The target is a DUF3024 domain-containing protein from Vibrio sp. 10N.286.49.B3.

Target sequence: MMITNIRHNRLMKLADDLCINRNQNHPVELGKSLFEPYPEGVEFLKAHYLLDSVHSEYTKPIARLVHDIVDETWLLWFVDEKEEWVVYPYLNQPASLEVLLTEIKYDPQGLIWG

Starting nanobody, numbered sequentially along the chain: QVQLAETGGGLVQPGGARTLSCAASESLPSDYFMGWYRQAPGKPRELVAEIIPHGTTIYGDSLKGRFTISRDNAANTVNLQMNNLAPEDTALYYCNAFRLGSRGDTDYWGQGTQVTVSS

Structure prediction before any mutation:
């Protein structure tokens, strides 16, 4: 449990750094990147703000980065056009944590953050 | 197996400065967390400073501004510059290198170097 907490805390530091980087370059009307702890991983969310930019109207989960203990792999899940959680189509086999975080950060396919 | 070796500890007068250095036995890739923790007698080990993958630094509470962590890739070291030292900074300082893995994490610790600030 303590070892799991230390590992999870370090994952949260990576997620926080990712969200800070994205938010530095995005207008508030496009939404802000947030994250929350998720079992065996992290969940990324997009917060939508009212036009006054100080109050979030709602948040929507948009991606999950989850460690599969059985296979000892990291997988990226996202919400498809049918609003279903599915494995990310460009990285549907297990990839390194660094590769997955890079895909979330830059979103080169525009499928994660929109 | 990576070995971490801390140097630079010793006795320091209050208000003084000191640089700790952590040499790794092999070059450490950029996907490692690398940093410094400390433990004073009777207290839990606490974060002093670390460089997360891609170079962002994180500091323990109240240490930012006095302590600076840096990485020297040519020397294969992680250095901790400590300024304005006070008796409460007396501790055993440990180097840590950690990587979140798919098939298990990697977690290396040095043996520690003592910093003692005279009262």
């Amino acid at each position: 449990m303590m070892i799991t907490n230390i590992r999870h805390n370090r994952l949260m530091k990576l997620a926080d750094d990712l969200c800070i980087n994205r938010n530095q370059n995005h207008p508030v009307e496009l939404g802000k990147s947030l994250f929350e702890p998720y079992p065996e991983g992290v969940e990324f969310l997009k917060a939508h703000y009212l036009l006054d930019s100080v109050h979030s109207e709602y948040t929507k989960p948009i991606a999950r980065l989850v460690h599969d203990i059985v296979d000892e792999t990291w997988l990226l899940w996202f919400v498809d056009e049918k609003e279903e959680w599915v494995v990310y189509p460009y990285l549907n086999q297990p990839a390194s944590l660094e590769v997955l975080l890079t895909e979330i950060k830059y979103d080169p396919q525009g499928l994660i953050w929109g | 197996q990576v070995q971490l070796a801390e140097t630079g500890g010793g006795l320091v007068q209050p208000g003084g400065a000191r640089t700790l250095s952590c040499a790794a036995s092999e070059s450490l890739p950029s996907d490692y967390f690398m940093g410094w923790y400390r433990q004073a007698p009777g207290k839990p080990r606490e974060l002093v400073a670390e460089i997360i993958p891609h170079g962002t630094t994180i500091y323990g509470d109240s240490l930012k501004g006095r302590f600076t962590i840096s990485r020297d890739n040519a020397a294969n070291t992680v250095n901790l510059q400590m300024n304005n030292l006070a008796p409460e900074d007396t501790a055993l300082y440990y180097c840590n290198a950690f990587r979140l893995g798919s098939r298990g994490d990697t977690d290396y610790w040095g043996q520690g170097t003592q910093v003692t600030v005279s009262s």

All structures and outcomes here are model predictions, untested by experiment.

The p.Ile52Phe+p.Arg103Ser variant looks, in the model, like a far worse binder than the starting design. Originally, the binder's Ile52 (CDR2) rests against target Asp17, and its Arg103 (CDR3) grazes target Glu72. The variant has no reliable pose, so neither change can be singled out.

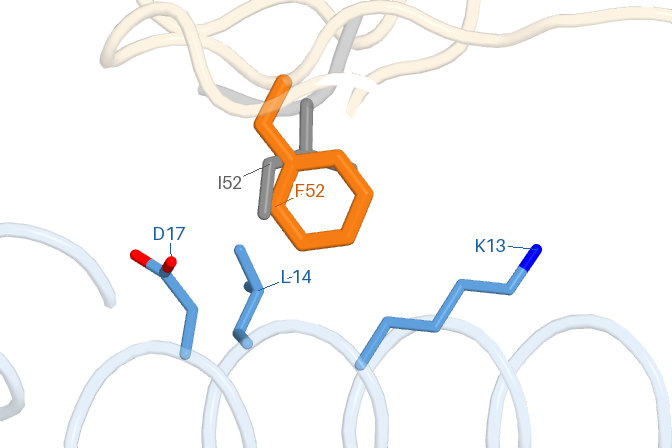
The p.Ile52Phe change, overlaid on the earlier pose near target Lys13, Leu14 and Asp17, with the old side chain gray, the new one orange and target residues blue. Here and below, any dashes link polar atoms that lie close in one sampled model; a bond that most other predictions lack is treated as absent in the text.

With p.Leu100Phe, the complex is predicted to be about as stable as before. In CDR3, Leu100 lies against target Arg7, Arg10, Leu11 and Leu97, and the larger ring also reaches Leu14 and Trp74. However, hydrogen bonds from binder Tyr37 to Arg10 and from the Gly101 backbone to Arg7 and Trp74 disappear, perhaps cancelling the gain. The starting sequence remains the working design.

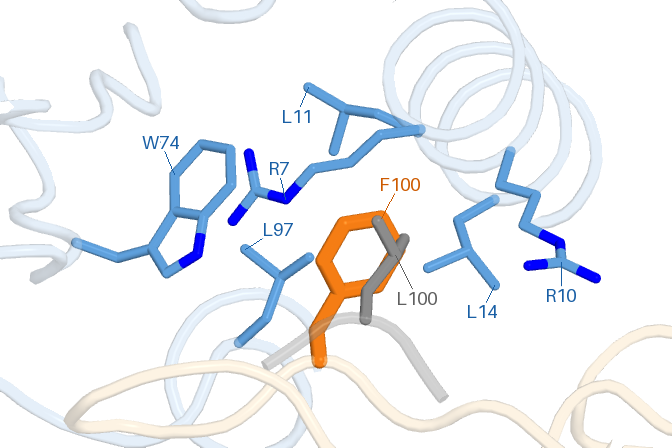
The p.Leu100Phe change among target Arg7, Arg10, Leu11, Leu14, Trp74 and Leu97.

Predicted affinity after p.Ser102Phe+p.Arg103Lys stands far below that of the working design. Binder Ser102 makes a backbone hydrogen bond to target His67, beside the lightly engaged Arg103. With both CDR3 residues replaced, no dependable pose emerges to show why.

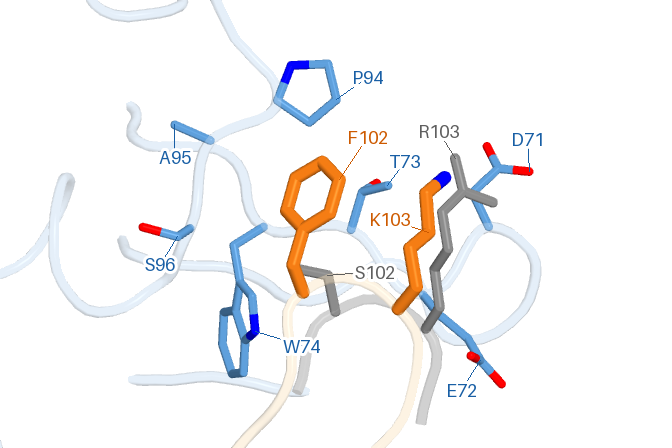
The p.Ser102Phe+p.Arg103Lys changes near target Asp71 to Trp74 and Pro94 to Ser96.

The p.Asp105Ala variant is modelled as a far worse binder than the working design. Asp105 in CDR3 forms a salt bridge with target Arg7, which alanine cannot do. The pose becomes uncertain, suggesting that this charge pair helps anchor the starting loop.

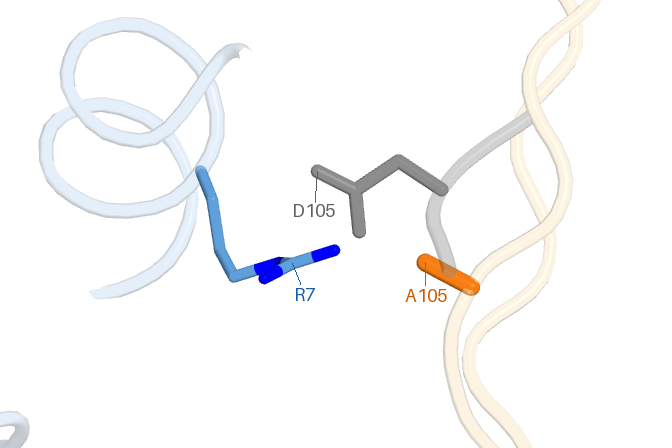
The p.Asp105Ala change beside target Arg7.

If the binder acquires p.Leu100Phe+p.Ser102Ala, the complex is expected to be more stable. Phe100 makes the same contacts as before, while Ala102 trades serine's backbone bond to target His67 for contact with Ala95 and Ser96. Binder Gly104 gains a backbone-to-backbone hydrogen bond with target Glu72. Since Phe100 alone was neutral, alanine makes the difference in this pairing, possibly by reseating the loop. This candidate becomes the working design.

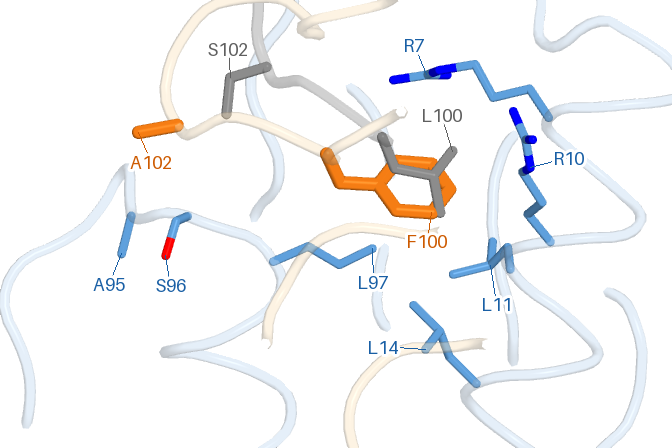
The p.Leu100Phe+p.Ser102Ala changes with target Arg7, Arg10, Leu11, Leu14, Ala95, Ser96 and Leu97.

Computed affinity after p.Phe100Trp stands above that of the working design. Tryptophan keeps phenylalanine's contacts and extends to target His67. Its broad indole probably better fills the site formed by the target's leucines, Trp74 and arginine stems. The change is carried forward.

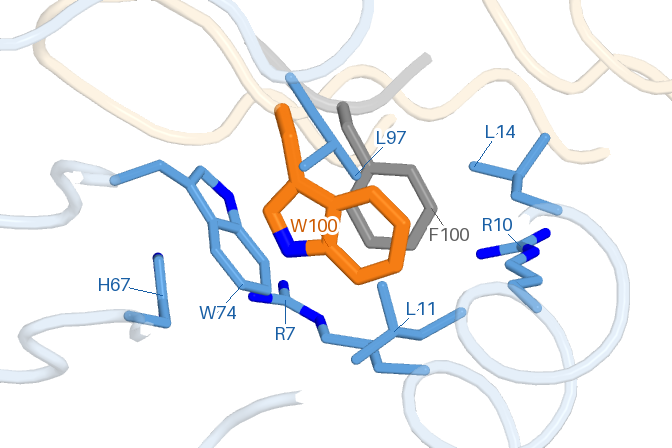
The p.Phe100Trp change among target Arg7, Arg10, Leu11, Leu14, His67, Trp74 and Leu97.

On this background, the p.Asp105Ala variant is predicted to bind better than the working design. Asp105 still pairs with target Arg7 and now hydrogen-bonds to His67 and Glu72, but its negative charge sits close to Glu72's. Alanine only brushes Arg7, and binder Arg103 gains a hydrogen bond to the backbone of target Asp71. Relief of repulsion may now outweigh the lost bonds, so a change that was damaging in the starting loop is kept.

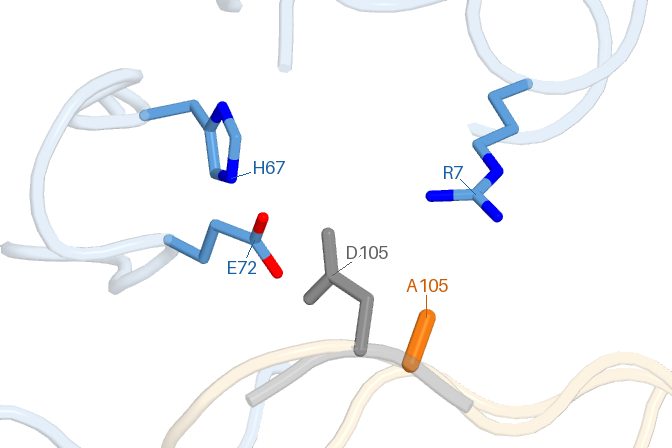
The p.Asp105Ala change near target Arg7, His67 and Glu72.

Assuming the binder acquires p.Gly104Tyr+p.Asp107Glu, both in CDR3, the modelled complex is far less stable. Glu107 retains aspartate's salt bridge to target Arg7 and adds Arg10, but Tyr104 loses glycine's backbone bond to Glu72. The loop may need glycine's flexibility, although the paired changes leave this unproven.

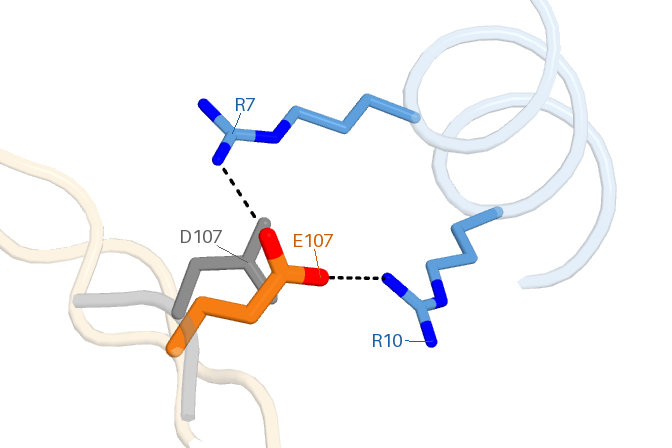
The p.Asp107Glu change beside target Arg7 and Arg10.

Expected affinity after p.Ala102Trp falls below that of the working design. Alanine touches target Ala95, whereas tryptophan also covers Thr73, Pro94 and Ser96. Meanwhile, binder Trp100 loses target Leu14, and binder Asp31 approaches the like-charged target Glu98. The added bulk seems to shift the binder unfavorably.

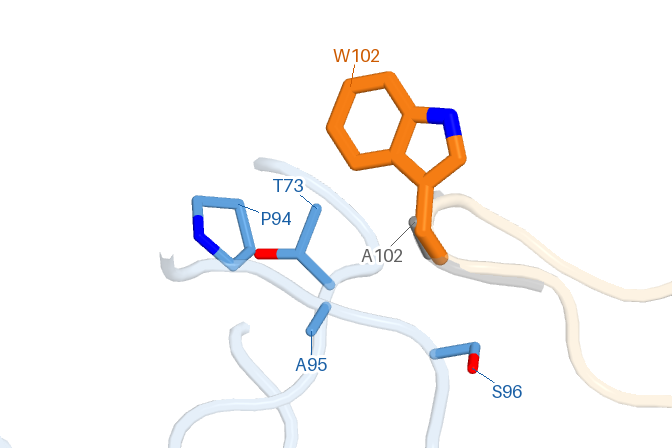
The p.Ala102Trp change against target Thr73, Pro94, Ala95 and Ser96.

The p.Asn96Phe+p.Ala105Ser variant looks like a far worse binder in the prediction. Asn96 in CDR3 hydrogen-bonds to target Arg10, while Ala105 makes little contact. Phenylalanine cannot supply that bond, a plausible cause, but the variant has no trustworthy pose and serine may contribute.

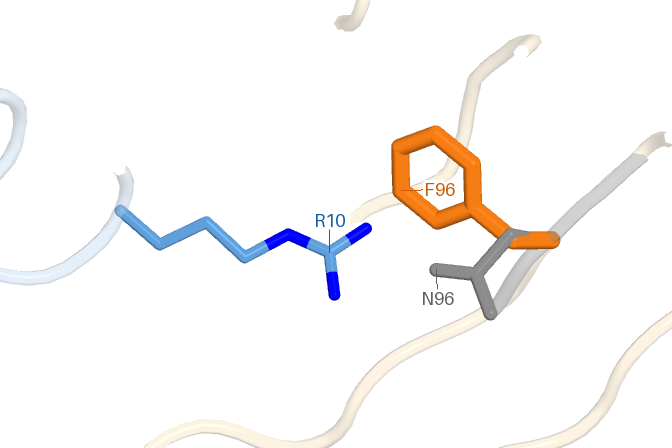
The p.Asn96Phe change, overlaid on the earlier pose beside target Arg10.

With p.Ala102Leu+p.Asp107Asn, the complex is computed to be much less stable. Leu102 touches target Ala95 just as alanine does, and binder Asp31 again nears target Glu98. Neutral Asn107 gives up the Arg7 salt bridge and only skims Arg10. Lost charge and added bulk could both be responsible.

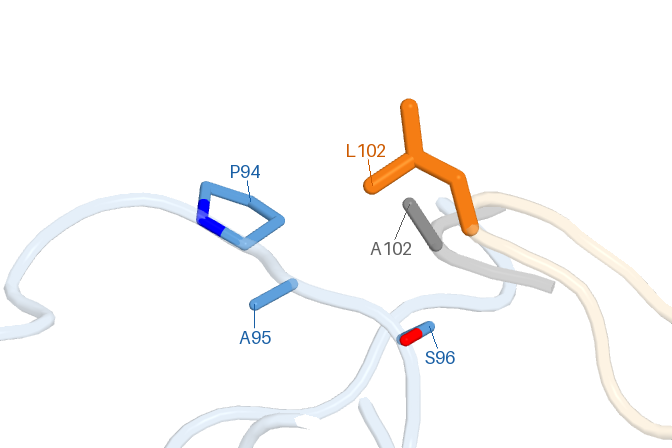
The p.Ala102Leu change near target Pro94, Ala95 and Ser96.

Predicted affinity after p.Phe33Leu+p.Arg103Tyr is about level with that of the working design, which is retained. Leu33 in CDR1 preserves phenylalanine's contacts with target Arg10 and Leu14. Tyr103 keeps Thr73 and trades the Asp71 hydrogen bond for contact with Pro94. Binder Trp100 gains a backbone bond to target Leu97 but leaves Arg10, Leu11 and Leu14, so gains and losses apparently balance.

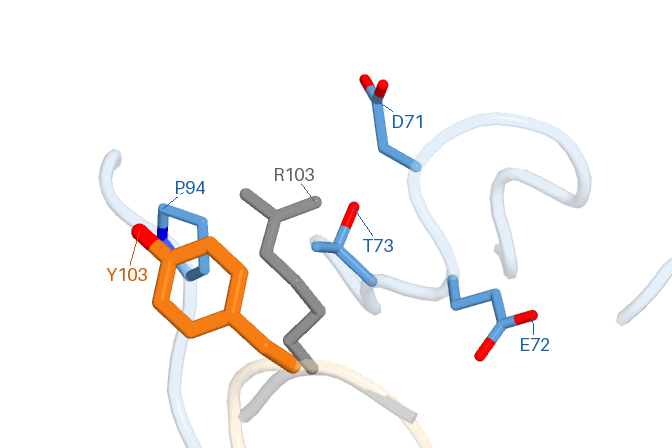
The p.Arg103Tyr change near target Asp71, Glu72, Thr73 and Pro94.

The p.Thr56Leu+p.Arg103Glu variant is expected to bind far worse than the working design. Leu56 in CDR2 touches target Asp17 but lacks threonine's hydrogen bond to it. Glu103 loses the bond to Asp71 and hardly meets Glu72 and Thr73. An acid probably suits this acidic stretch poorly, though either change could account for the drop.

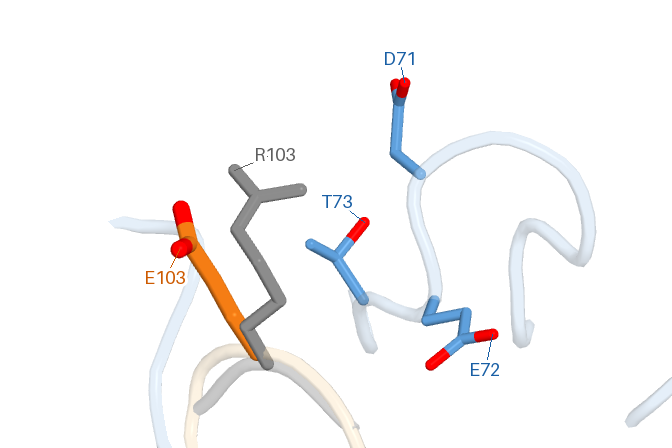
The p.Arg103Glu change near target Asp71, Glu72 and Thr73.

If the binder acquires p.Ile52His, the predicted complex is far less stable. Isoleucine's contact with target Asp17 gives way to no credible pose. With the earlier phenylalanine candidate, this hints that rings fit badly here.

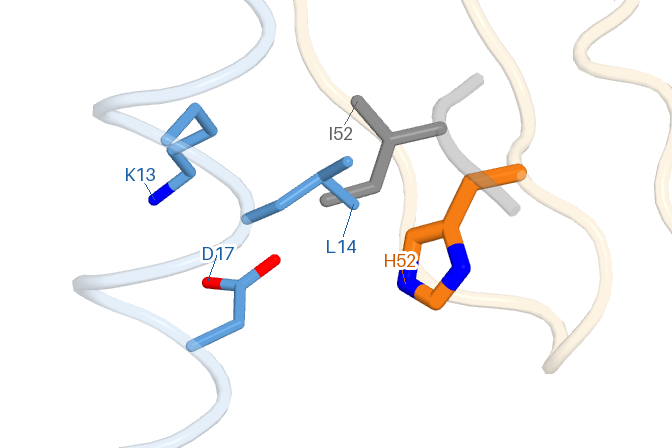
The p.Ile52His change near target Lys13, Leu14 and Asp17.

Modelled affinity after p.Phe98Tyr stands far below that of the working design. Both rings at this CDR3 position lie against target Arg7 and Arg10, and tyrosine adds a hydrogen bond to Arg7. The contacts do not explain the loss.

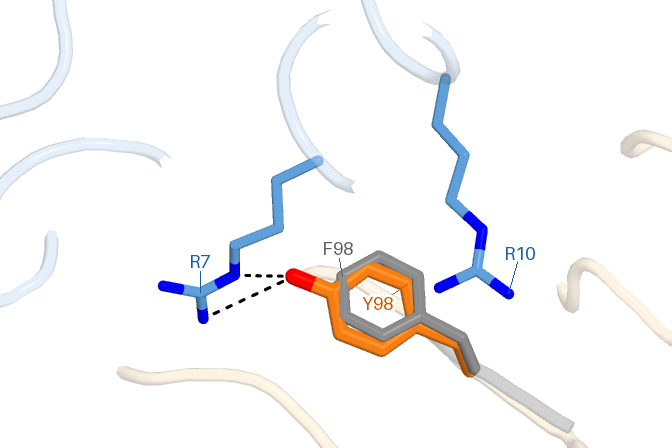
The p.Phe98Tyr change beside target Arg7 and Arg10.

The p.Thr56Arg variant looks like neither a better nor a worse binder in the model, and is not adopted. Threonine's hydrogen bond to target Asp17 becomes salt bridges to Asp16 and Asp17, and binder Glu50 pairs with target Lys13. The cost of desolvating and ordering these charges may offset their attraction.

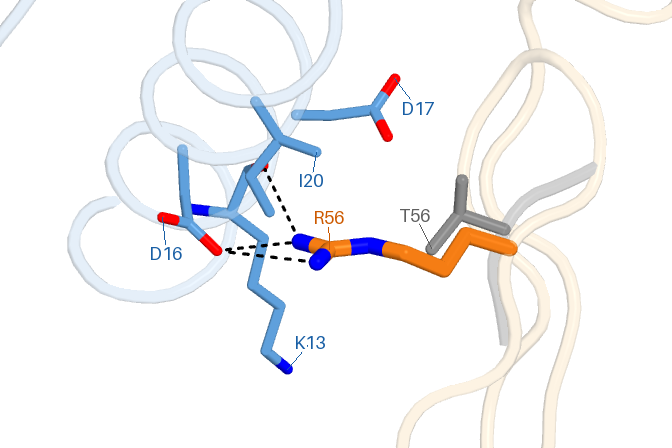
The p.Thr56Arg change near target Lys13, Asp16, Asp17 and Ile20.

With p.Ile52Leu+p.Trp100Phe, the complex is predicted to be far less stable. Leu52 contacts target Lys13 instead of Asp17, while Phe100 touches the same residues as tryptophan with a smaller surface. Both may contribute, given tryptophan's earlier advantage and the apparent sensitivity of position 52.

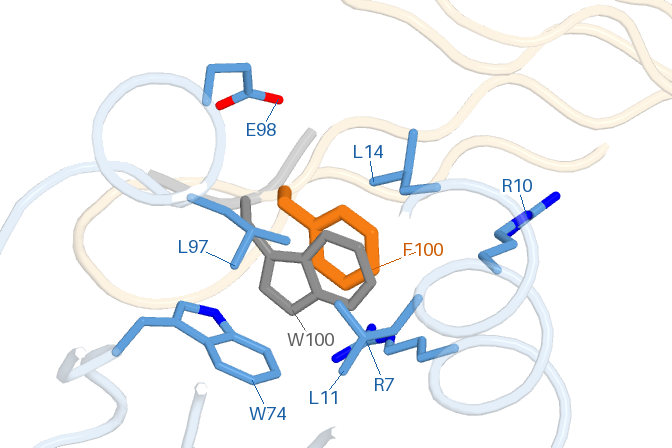
The p.Trp100Phe change among target Arg7, Arg10, Leu11, Leu14, Trp74, Leu97 and Glu98.

The best design overall carries p.Leu100Trp+p.Ser102Ala+p.Asp105Ala. Its interface is modelled with confidence, and it is predicted to bind far better than the starting nanobody.

Final sequence: QVQLAETGGGLVQPGGARTLSCAASESLPSDYFMGWYRQAPGKPRELVAEIIPHGTTIYGDSLKGRFTISRDNAANTVNLQMNNLAPEDTALYYCNAFRWGARGATDYWGQGTQVTVSS

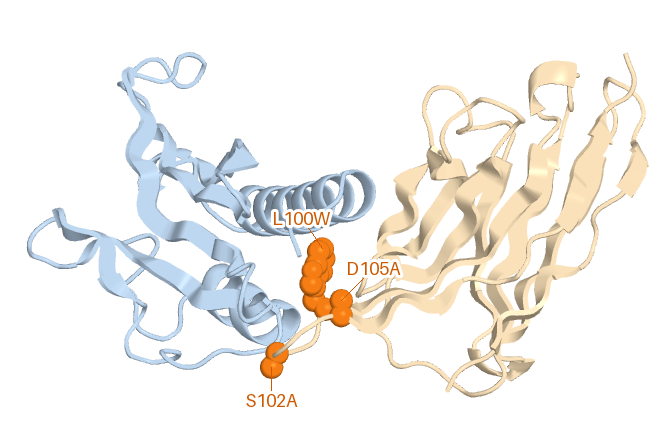
The whole final complex, with the target pale blue, the binder pale orange and side chains that differ from the start as orange spheres.

Against this target, the predictions favor a large aromatic residue at binder position 100, with tryptophan the best tried, set among target Arg7, Arg10, Leu11, Leu14, Trp74 and Leu97. They favor a small alanine at 102 and, once those two are in place, alanine rather than an acid at 105. Gly104 holds a backbone bond to target Glu72.

Around the target's Arg7 and Arg10, the favored binder offers acids at Glu50 and Asp107, a hydrogen-bonding Asn96 and the plain ring of Phe98. Near target Asp17, it keeps Ile52 and a hydrogen-bond donor at 56, either threonine or arginine.

The predictions argue against tryptophan at 102, tyrosine at 98 and histidine at 52. Less certainly, because these came in pairs, they discourage other replacements at 52, bulk at 96 or 104, an acid at 103 and loss of charge at 107. Extra contacts alone do not ensure better predicted binding, and a salt bridge that matters in one loop arrangement can be dispensable in another.